Target, bacterial ribosome-binding factor A: MAVPRSLKVGDLLKHEISNIMLREIKDPRVKFSTITAVKVSNDLKNAWVYISVMAEEEEKASELQALNHAESFVRNLLKTRVTLKYIPHLEFRLDETLDYAEKIERLIDQIKKEDV

Starting binder, a nanobody: EVQLVESGGGVVQPGGSLRLSCAASGFTFSRYRMYWYRQAAGIERELIAAITTLGFTRYVDSVKGRFTISRDNSENTMYLQMNSLRAEDTGLYYCARILKPDIIVLSDEDYIWGQGTLVTVSS

In silico complex, binder last:
């Protein structure tokens, strides 16, 4: 039984986009961000790139705006890195699951410090 | 004419401290995130610390716990307190602002830089 192609493409894009962000983008906001998932549509034409950003809400919005403005730049670099017939269009979104988990861990740490 | 001017560099022994200042002019300082970079000889500029408009701070691992970035919006000035200095901290220190915040930074040309202040840590 074969893994769905959209899942394979999602994993490939997660790896390659992460490398592009680390090595090709000089933006200091990106240095404190992590790609947590890439989900690809069934027709392989669209990809949603989920990012964990450790920042204030205003900074998260600004970083997403800047990344989405640079979609074509990232997509063009992908064309030289992967052998896909069609590179999906990218949309960067916040991964609020990790943000919530981080808030819970901070609350737990505060409770531990207060109990000591 | 947007300007950033660093000061406070000098020669210091290992384990010593320095406080750098970055005086800003020509823009509404309080509305911009600010950054410190450093550059050792023969190496690319390295991001070391960031501070948001609301005063939240971020550091790279190599300086975390030793350096403290801060800002005084009433004086249009950002600071970098450097403690427990090491020989590898030697370099030219720059303050920076992103030129256009709604565009991703791809090169040094997408920042506004100061001219830098030299920090030398030698025994």

The site includes the target's Ile25–Asp27 loop, helical residues Pro28–Phe32, the Met54–Glu56 loop and a helix face running from Glu59 to Phe73. Numbering is sequential along each chain and follows no antibody scheme. All structures here are computed models, and all binding outcomes are predictions drawn from them, not measurements.

Each design mutates the parent sequence, the best binder so far, and its mutations carry forward only if predicted binding improves.

## Design 1

In CDR3, Pro101 hydrogen-bonds through its backbone to target Arg29, while Tyr111 touches target Pro28 and hydrogen-bonds to the Lys26 backbone. Do Pro101Tyr and Tyr111Trp weaken or strengthen the grip?

Prediction: Neither, it is essentially unchanged. Tyr101 adds packing against Arg29, while Trp111 keeps Pro28 but loses the hydrogen bond. Gain and loss may cancel.

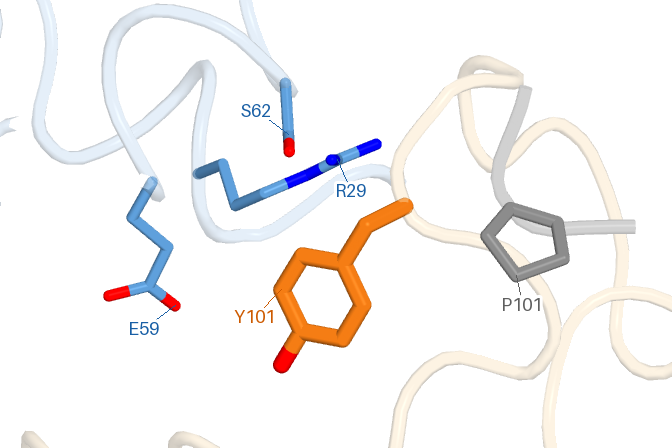
Pro101Tyr, with the old side chain gray, the new one orange, and target Arg29, Glu59 and Ser62 blue. These views use one predicted model apiece and draw its polar contacts as dashes; the text follows the consensus of the predictions, so the two can differ.

## Design 2

Binder Asp102 touches target Gln65, and Val105 lies along target Lys26–Pro28, making backbone hydrogen bonds. Is the design with Asp102Asn and Val105Ser worse at binding than the parent sequence?

Prediction: Yes, worse. No reliable pose emerges to explain it, though serine offers less nonpolar surface than valine.

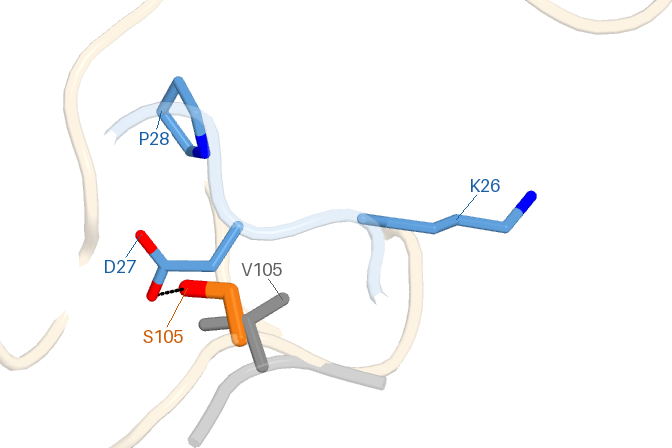
Val105Ser with target Lys26, Asp27 and Pro28.

## Design 3

Phe56 in CDR2 rests on target Glu56, and Ile98 in CDR3 on target Pro28 and Arg29. Phe56Leu with Ile98Lys: good or bad for binding?

Prediction: Bad, binding drops. The pose is uncertain. Lysine might be repelled by Arg29, but either mutation could be responsible.

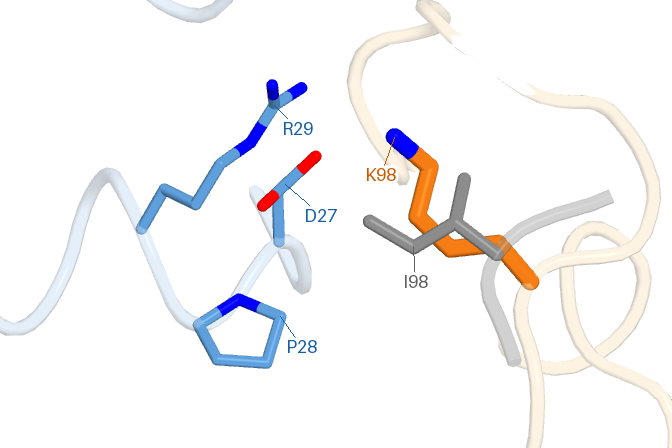
Ile98Lys with target Asp27, Pro28 and Arg29.

## Design 4

Binder Asp102 sits against target Gln65. Does Asp102Gln loosen or tighten the hold?

Prediction: Neither, it stays about the same. Gln102 only grazes target Ser62, Gln65, Ala66 and His69, and binder Ile104 loses target Ile25. The negative charge appears dispensable.

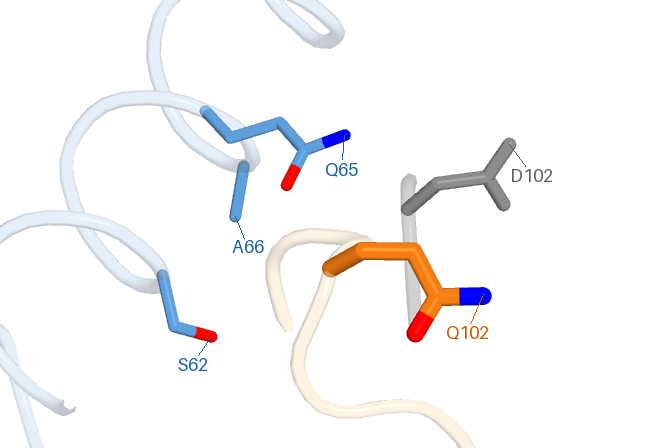
Asp102Gln with target Ser62, Gln65 and Ala66.

## Design 5

Arg33 in CDR1 meets target Glu59, and binder Val105 follows target Lys26–Pro28. Do Arg33Tyr and Val105Tyr make a poorer binder than the parent sequence?

Prediction: Yes, poorer. The model settles on no dependable arrangement. Removing a positive charge near Glu59 or crowding the target loop could each contribute.

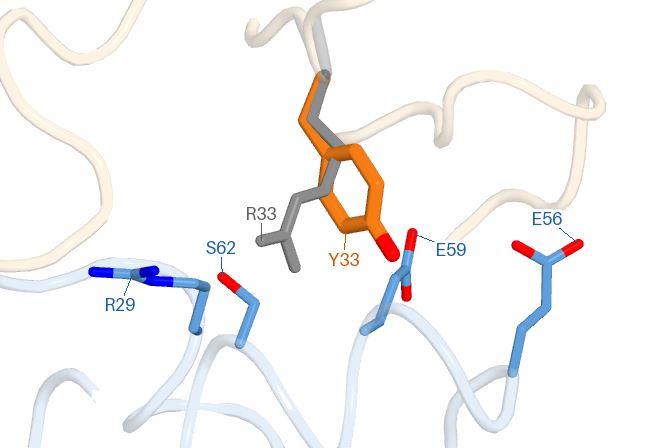
Arg33Tyr laid onto the earlier design's pose, with target Arg29, Glu56, Glu59 and Ser62.

## Design 6

Ile104 in CDR3 nestles among target Ile25, Asp27, Ala66, Leu67 and Ala70. Is Ile104His a good or a bad idea for binding?

Prediction: A bad one, affinity falls. The new contacts are unclear, but this largely nonpolar pocket probably suits an aliphatic side chain better than a polar ring.

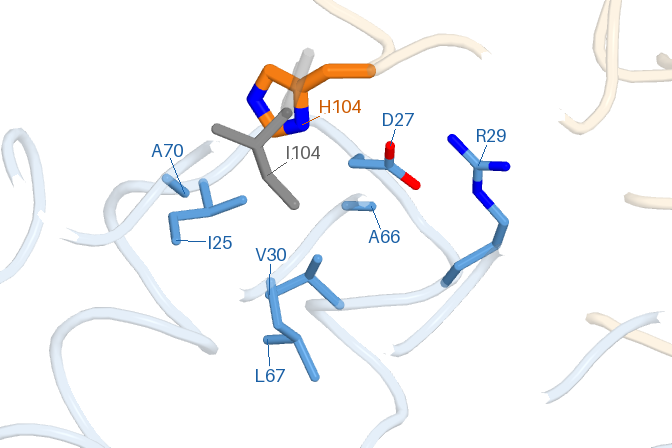
Ile104His with target Ile25, Asp27, Ala66, Leu67 and Ala70.

## Design 7

The binder's backbone hydrogen-bonds to target Arg29 from Ile103, and to target Lys26 and Asp27 from Val105. Do Ile103Val and Val105Lys weaken or strengthen the grip?

Prediction: They weaken it greatly. No trustworthy pose results. Putting long, charged lysine in valine's place is the more drastic change, although its effect is not isolated.

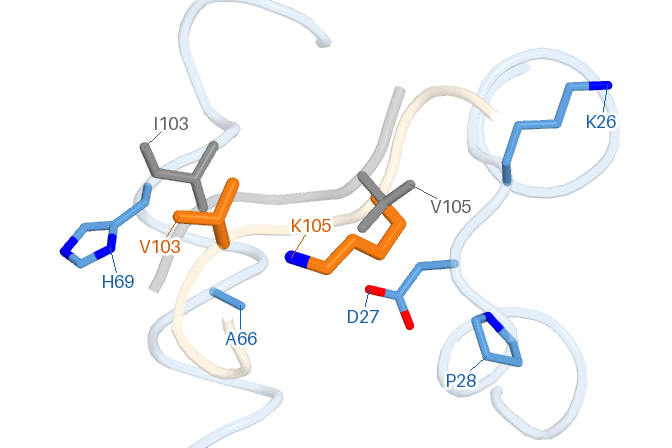
Val105Lys and Ile103Val with target Lys26–Pro28, Ala66 and His69.

## Design 8

Binder Asp102 touches target Gln65, while Ile104 fills the pocket beside target Ala66. Is binding worse than the parent sequence's with Asp102Thr and Ile104Tyr?

Prediction: Yes, worse. The binder's placement is doubtful. Tyrosine may be too bulky for the pocket, though threonine could also matter.

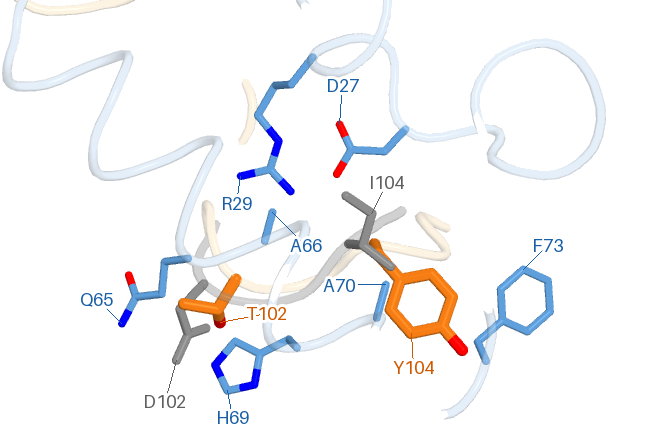
Ile104Tyr and Asp102Thr with target Asp27, Gln65, Ala66, Ala70 and Phe73.

## Design 9

In CDR3, Leu106 leans on target Phe73, and Tyr111 contacts target Lys26 and Pro28. Leu106Phe with Tyr111Arg: helpful or harmful?

Prediction: Neither, binding holds steady. Phe106 reaches target Ile25 as well as Phe73. Arg111 preserves the hydrogen bond to the Lys26 backbone but leaves Pro28, so one packing contact may replace another.

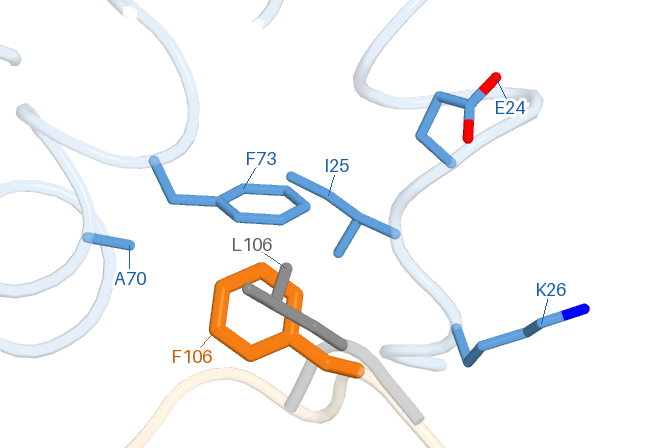
Leu106Phe with target Ile25, Ala70 and Phe73.

## Design 10

Binder Asp102 and Ile104 both meet the target helix between Gln65 and Ala70. Do Asp102Lys and Ile104Tyr loosen or tighten the hold?

Prediction: They loosen it. The geometry is unresolved, but both designs carrying Tyr104 lose ground, which suggests that the ring fits poorly.

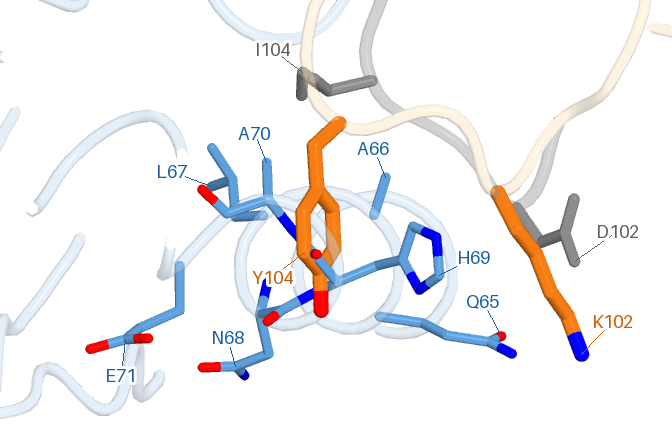
Ile104Tyr and Asp102Lys laid onto the earlier design's pose, with target Gln65–Glu71.

## Design 11

Tyr35 in CDR1 lies against target Pro28. Does the Tyr35Ala design bind less well than the parent sequence?

Prediction: Yes, less well. No clear pose is available. Aromatic rings pack favorably against proline, and alanine is probably too short to do the same job.

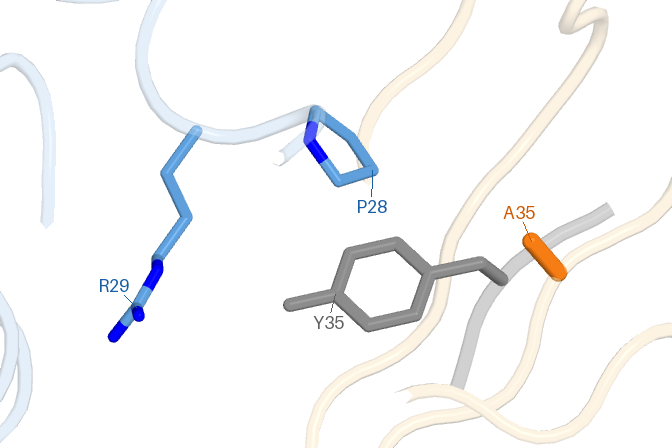
Tyr35Ala with target Pro28 and Arg29.

## Design 12

Arg58 in CDR2 rests against target Phe32 and Met54. Arg58Phe: good or bad for binding?

Prediction: Good, affinity rises, and this becomes the parent sequence. Phe58 contacts target Lys31 and Phe32, plausibly benefiting from ring-to-ring packing. Wider shifts may matter too: binder Thr52 gains Phe32 and Leu54 gains target Ala55, while binder Leu47 leaves Pro28 and Phe32.

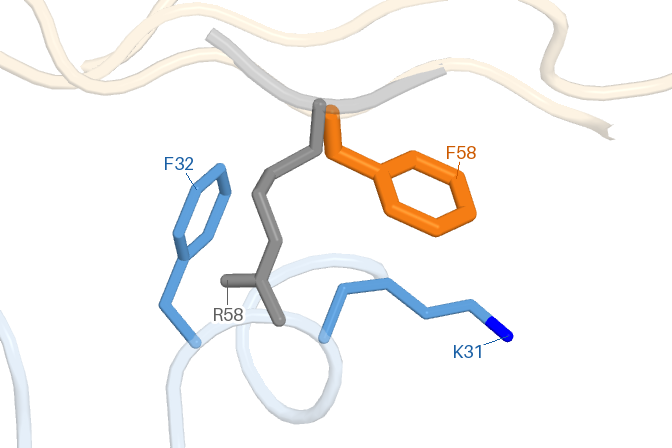
Arg58Phe with target Lys31 and Phe32, the old binder laid onto the new pose.

## Design 13

Binder Phe56 now touches target Phe32, Met54 and Arg106, and Phe58 touches target Lys31 and Phe32. Do Phe56Lys and Phe58Lys weaken or strengthen the grip?

Prediction: They strengthen it, and both enter the parent sequence. Lys56 lies against target Glu56, Lys58 against Phe32 and Met54, and binder Arg33 gains a hydrogen bond to the Met54 backbone. Lysine's carbon chain may supply packing while its charge complements the nearby glutamates. Neither mutation can be credited alone.

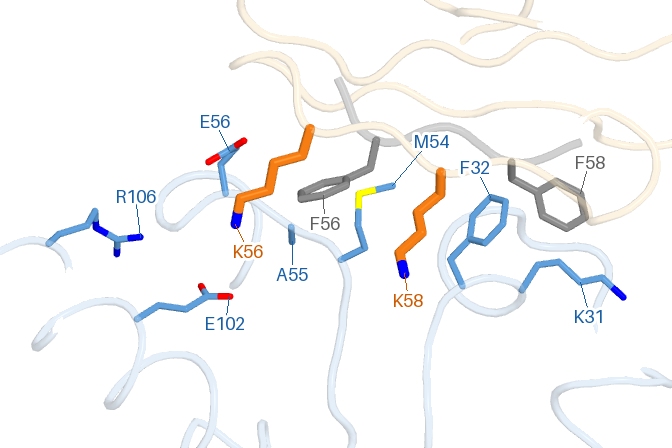
Phe56Lys and Phe58Lys with target Lys31, Phe32, Met54, Glu56 and Arg106.

## Design 14

Binder Arg33 forms salt bridges with target Glu59 and Glu63 and bonds to the Met54 backbone, but sits close to the like charge of target Arg29. Is Arg33Gly worse at binding than the parent sequence?

Prediction: Yes, worse. Gly33 makes no lasting target contact, and binder Thr52 shifts its packing from Met54 and Glu56 to Glu59. Arginine's attractions seem to outweigh its repulsion.

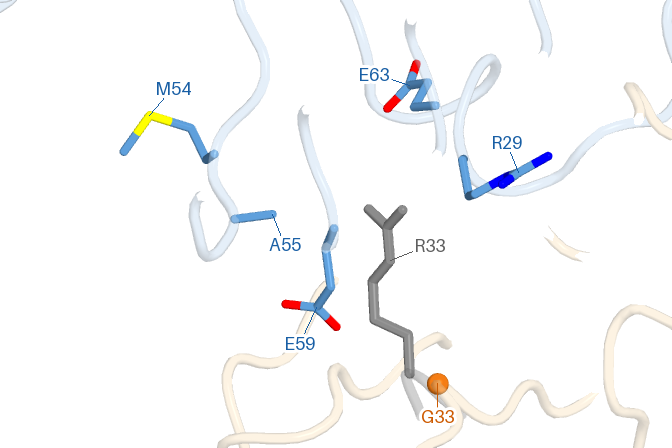
Arg33Gly with target Arg29, Met54, Glu59 and Glu63.

## Design 15

Binder Val105 fits against target Asp27 and Pro28 and pairs backbones with Asp27. Is Val105His a good or a bad idea for binding?

Prediction: A bad one, binding drops sharply. His105 contacts target Phe73 instead, and binder Thr53 loses its hydrogen bonds to target Glu59. Leaving Asp27 probably costs CDR3 an anchor.

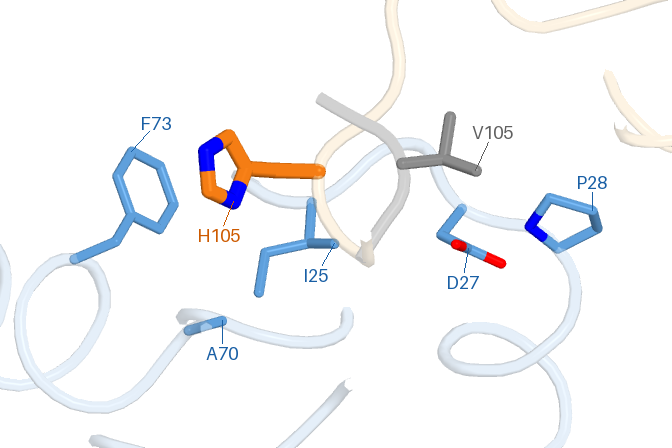
Val105His with target Asp27, Pro28 and Phe73.

## Design 16

Gly55 in CDR2 just brushes target Glu56, while binder Asp102 touches target Gln65 and shares a backbone hydrogen bond with Ala66. Do Gly55Asp and Asp102Ser loosen or tighten the hold?

Prediction: They loosen it greatly. Asp55 finds no stable partner, Ser102 only skims the helix, and binder Arg33 loses its salt bridge to target Glu63. An acid near Glu56, or the loss of glycine's flexibility, may be the cause, but serine cannot be excluded.

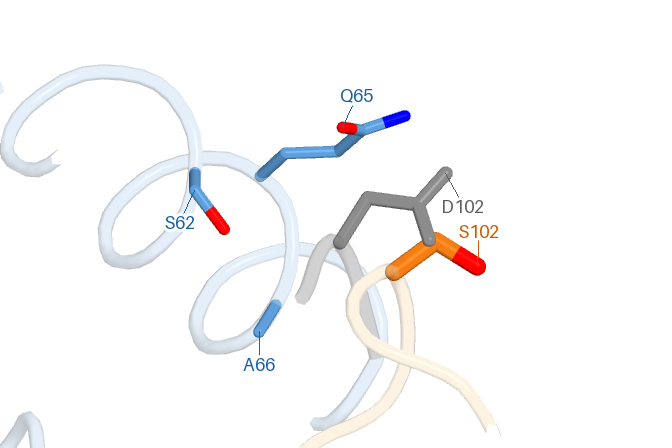
Asp102Ser with target Ser62, Gln65 and Ala66.

## What the target favors

The highest-ranked sequence is design 13: EVQLVESGGGVVQPGGSLRLSCAASGFTFSRYRMYWYRQAAGIERELIAAITTLGKTKYVDSVKGRFTISRDNSENTMYLQMNSLRAEDTGLYYCARILKPDIIVLSDEDYIWGQGTLVTVSS

It differs from the start by Phe56Lys and Arg58Lys and is predicted to bind far better, with moderate confidence in the modeled interface.

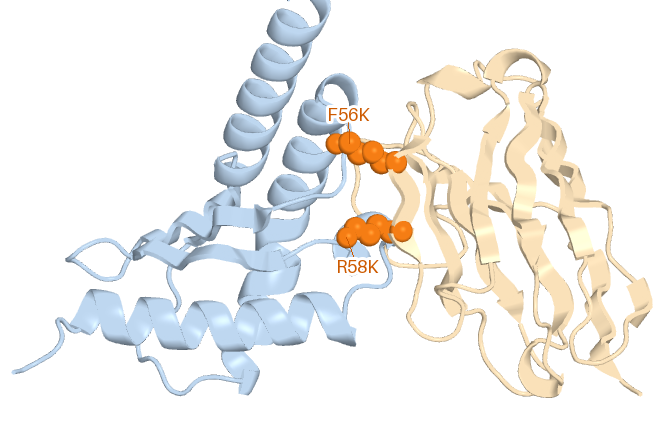
The final complex, with the target pale blue, the binder pale orange and side chains that differ from the start as orange spheres.

The predictions favor aliphatic side chains in CDR3: Ile104 beside target Ala66 and Ala70, and compact Val105 along target Asp27 and Pro28. They also favor the binder's Tyr35 ring against Pro28 and its positive Arg33 against target Glu59 and Glu63. In CDR2, lysines at 56 and 58 are the best pairing tried, facing target Glu56, Phe32 and Met54.

Binder positions 101, 106 and 111 tolerate the paired mutations tried, and 102 accepts glutamine, all without predicted gain. The models argue against polar or bulky replacements at 104 and 105, against trimming away the side chains at 33 or 35 and, more tentatively, against lysine at 98 or aspartate at 55.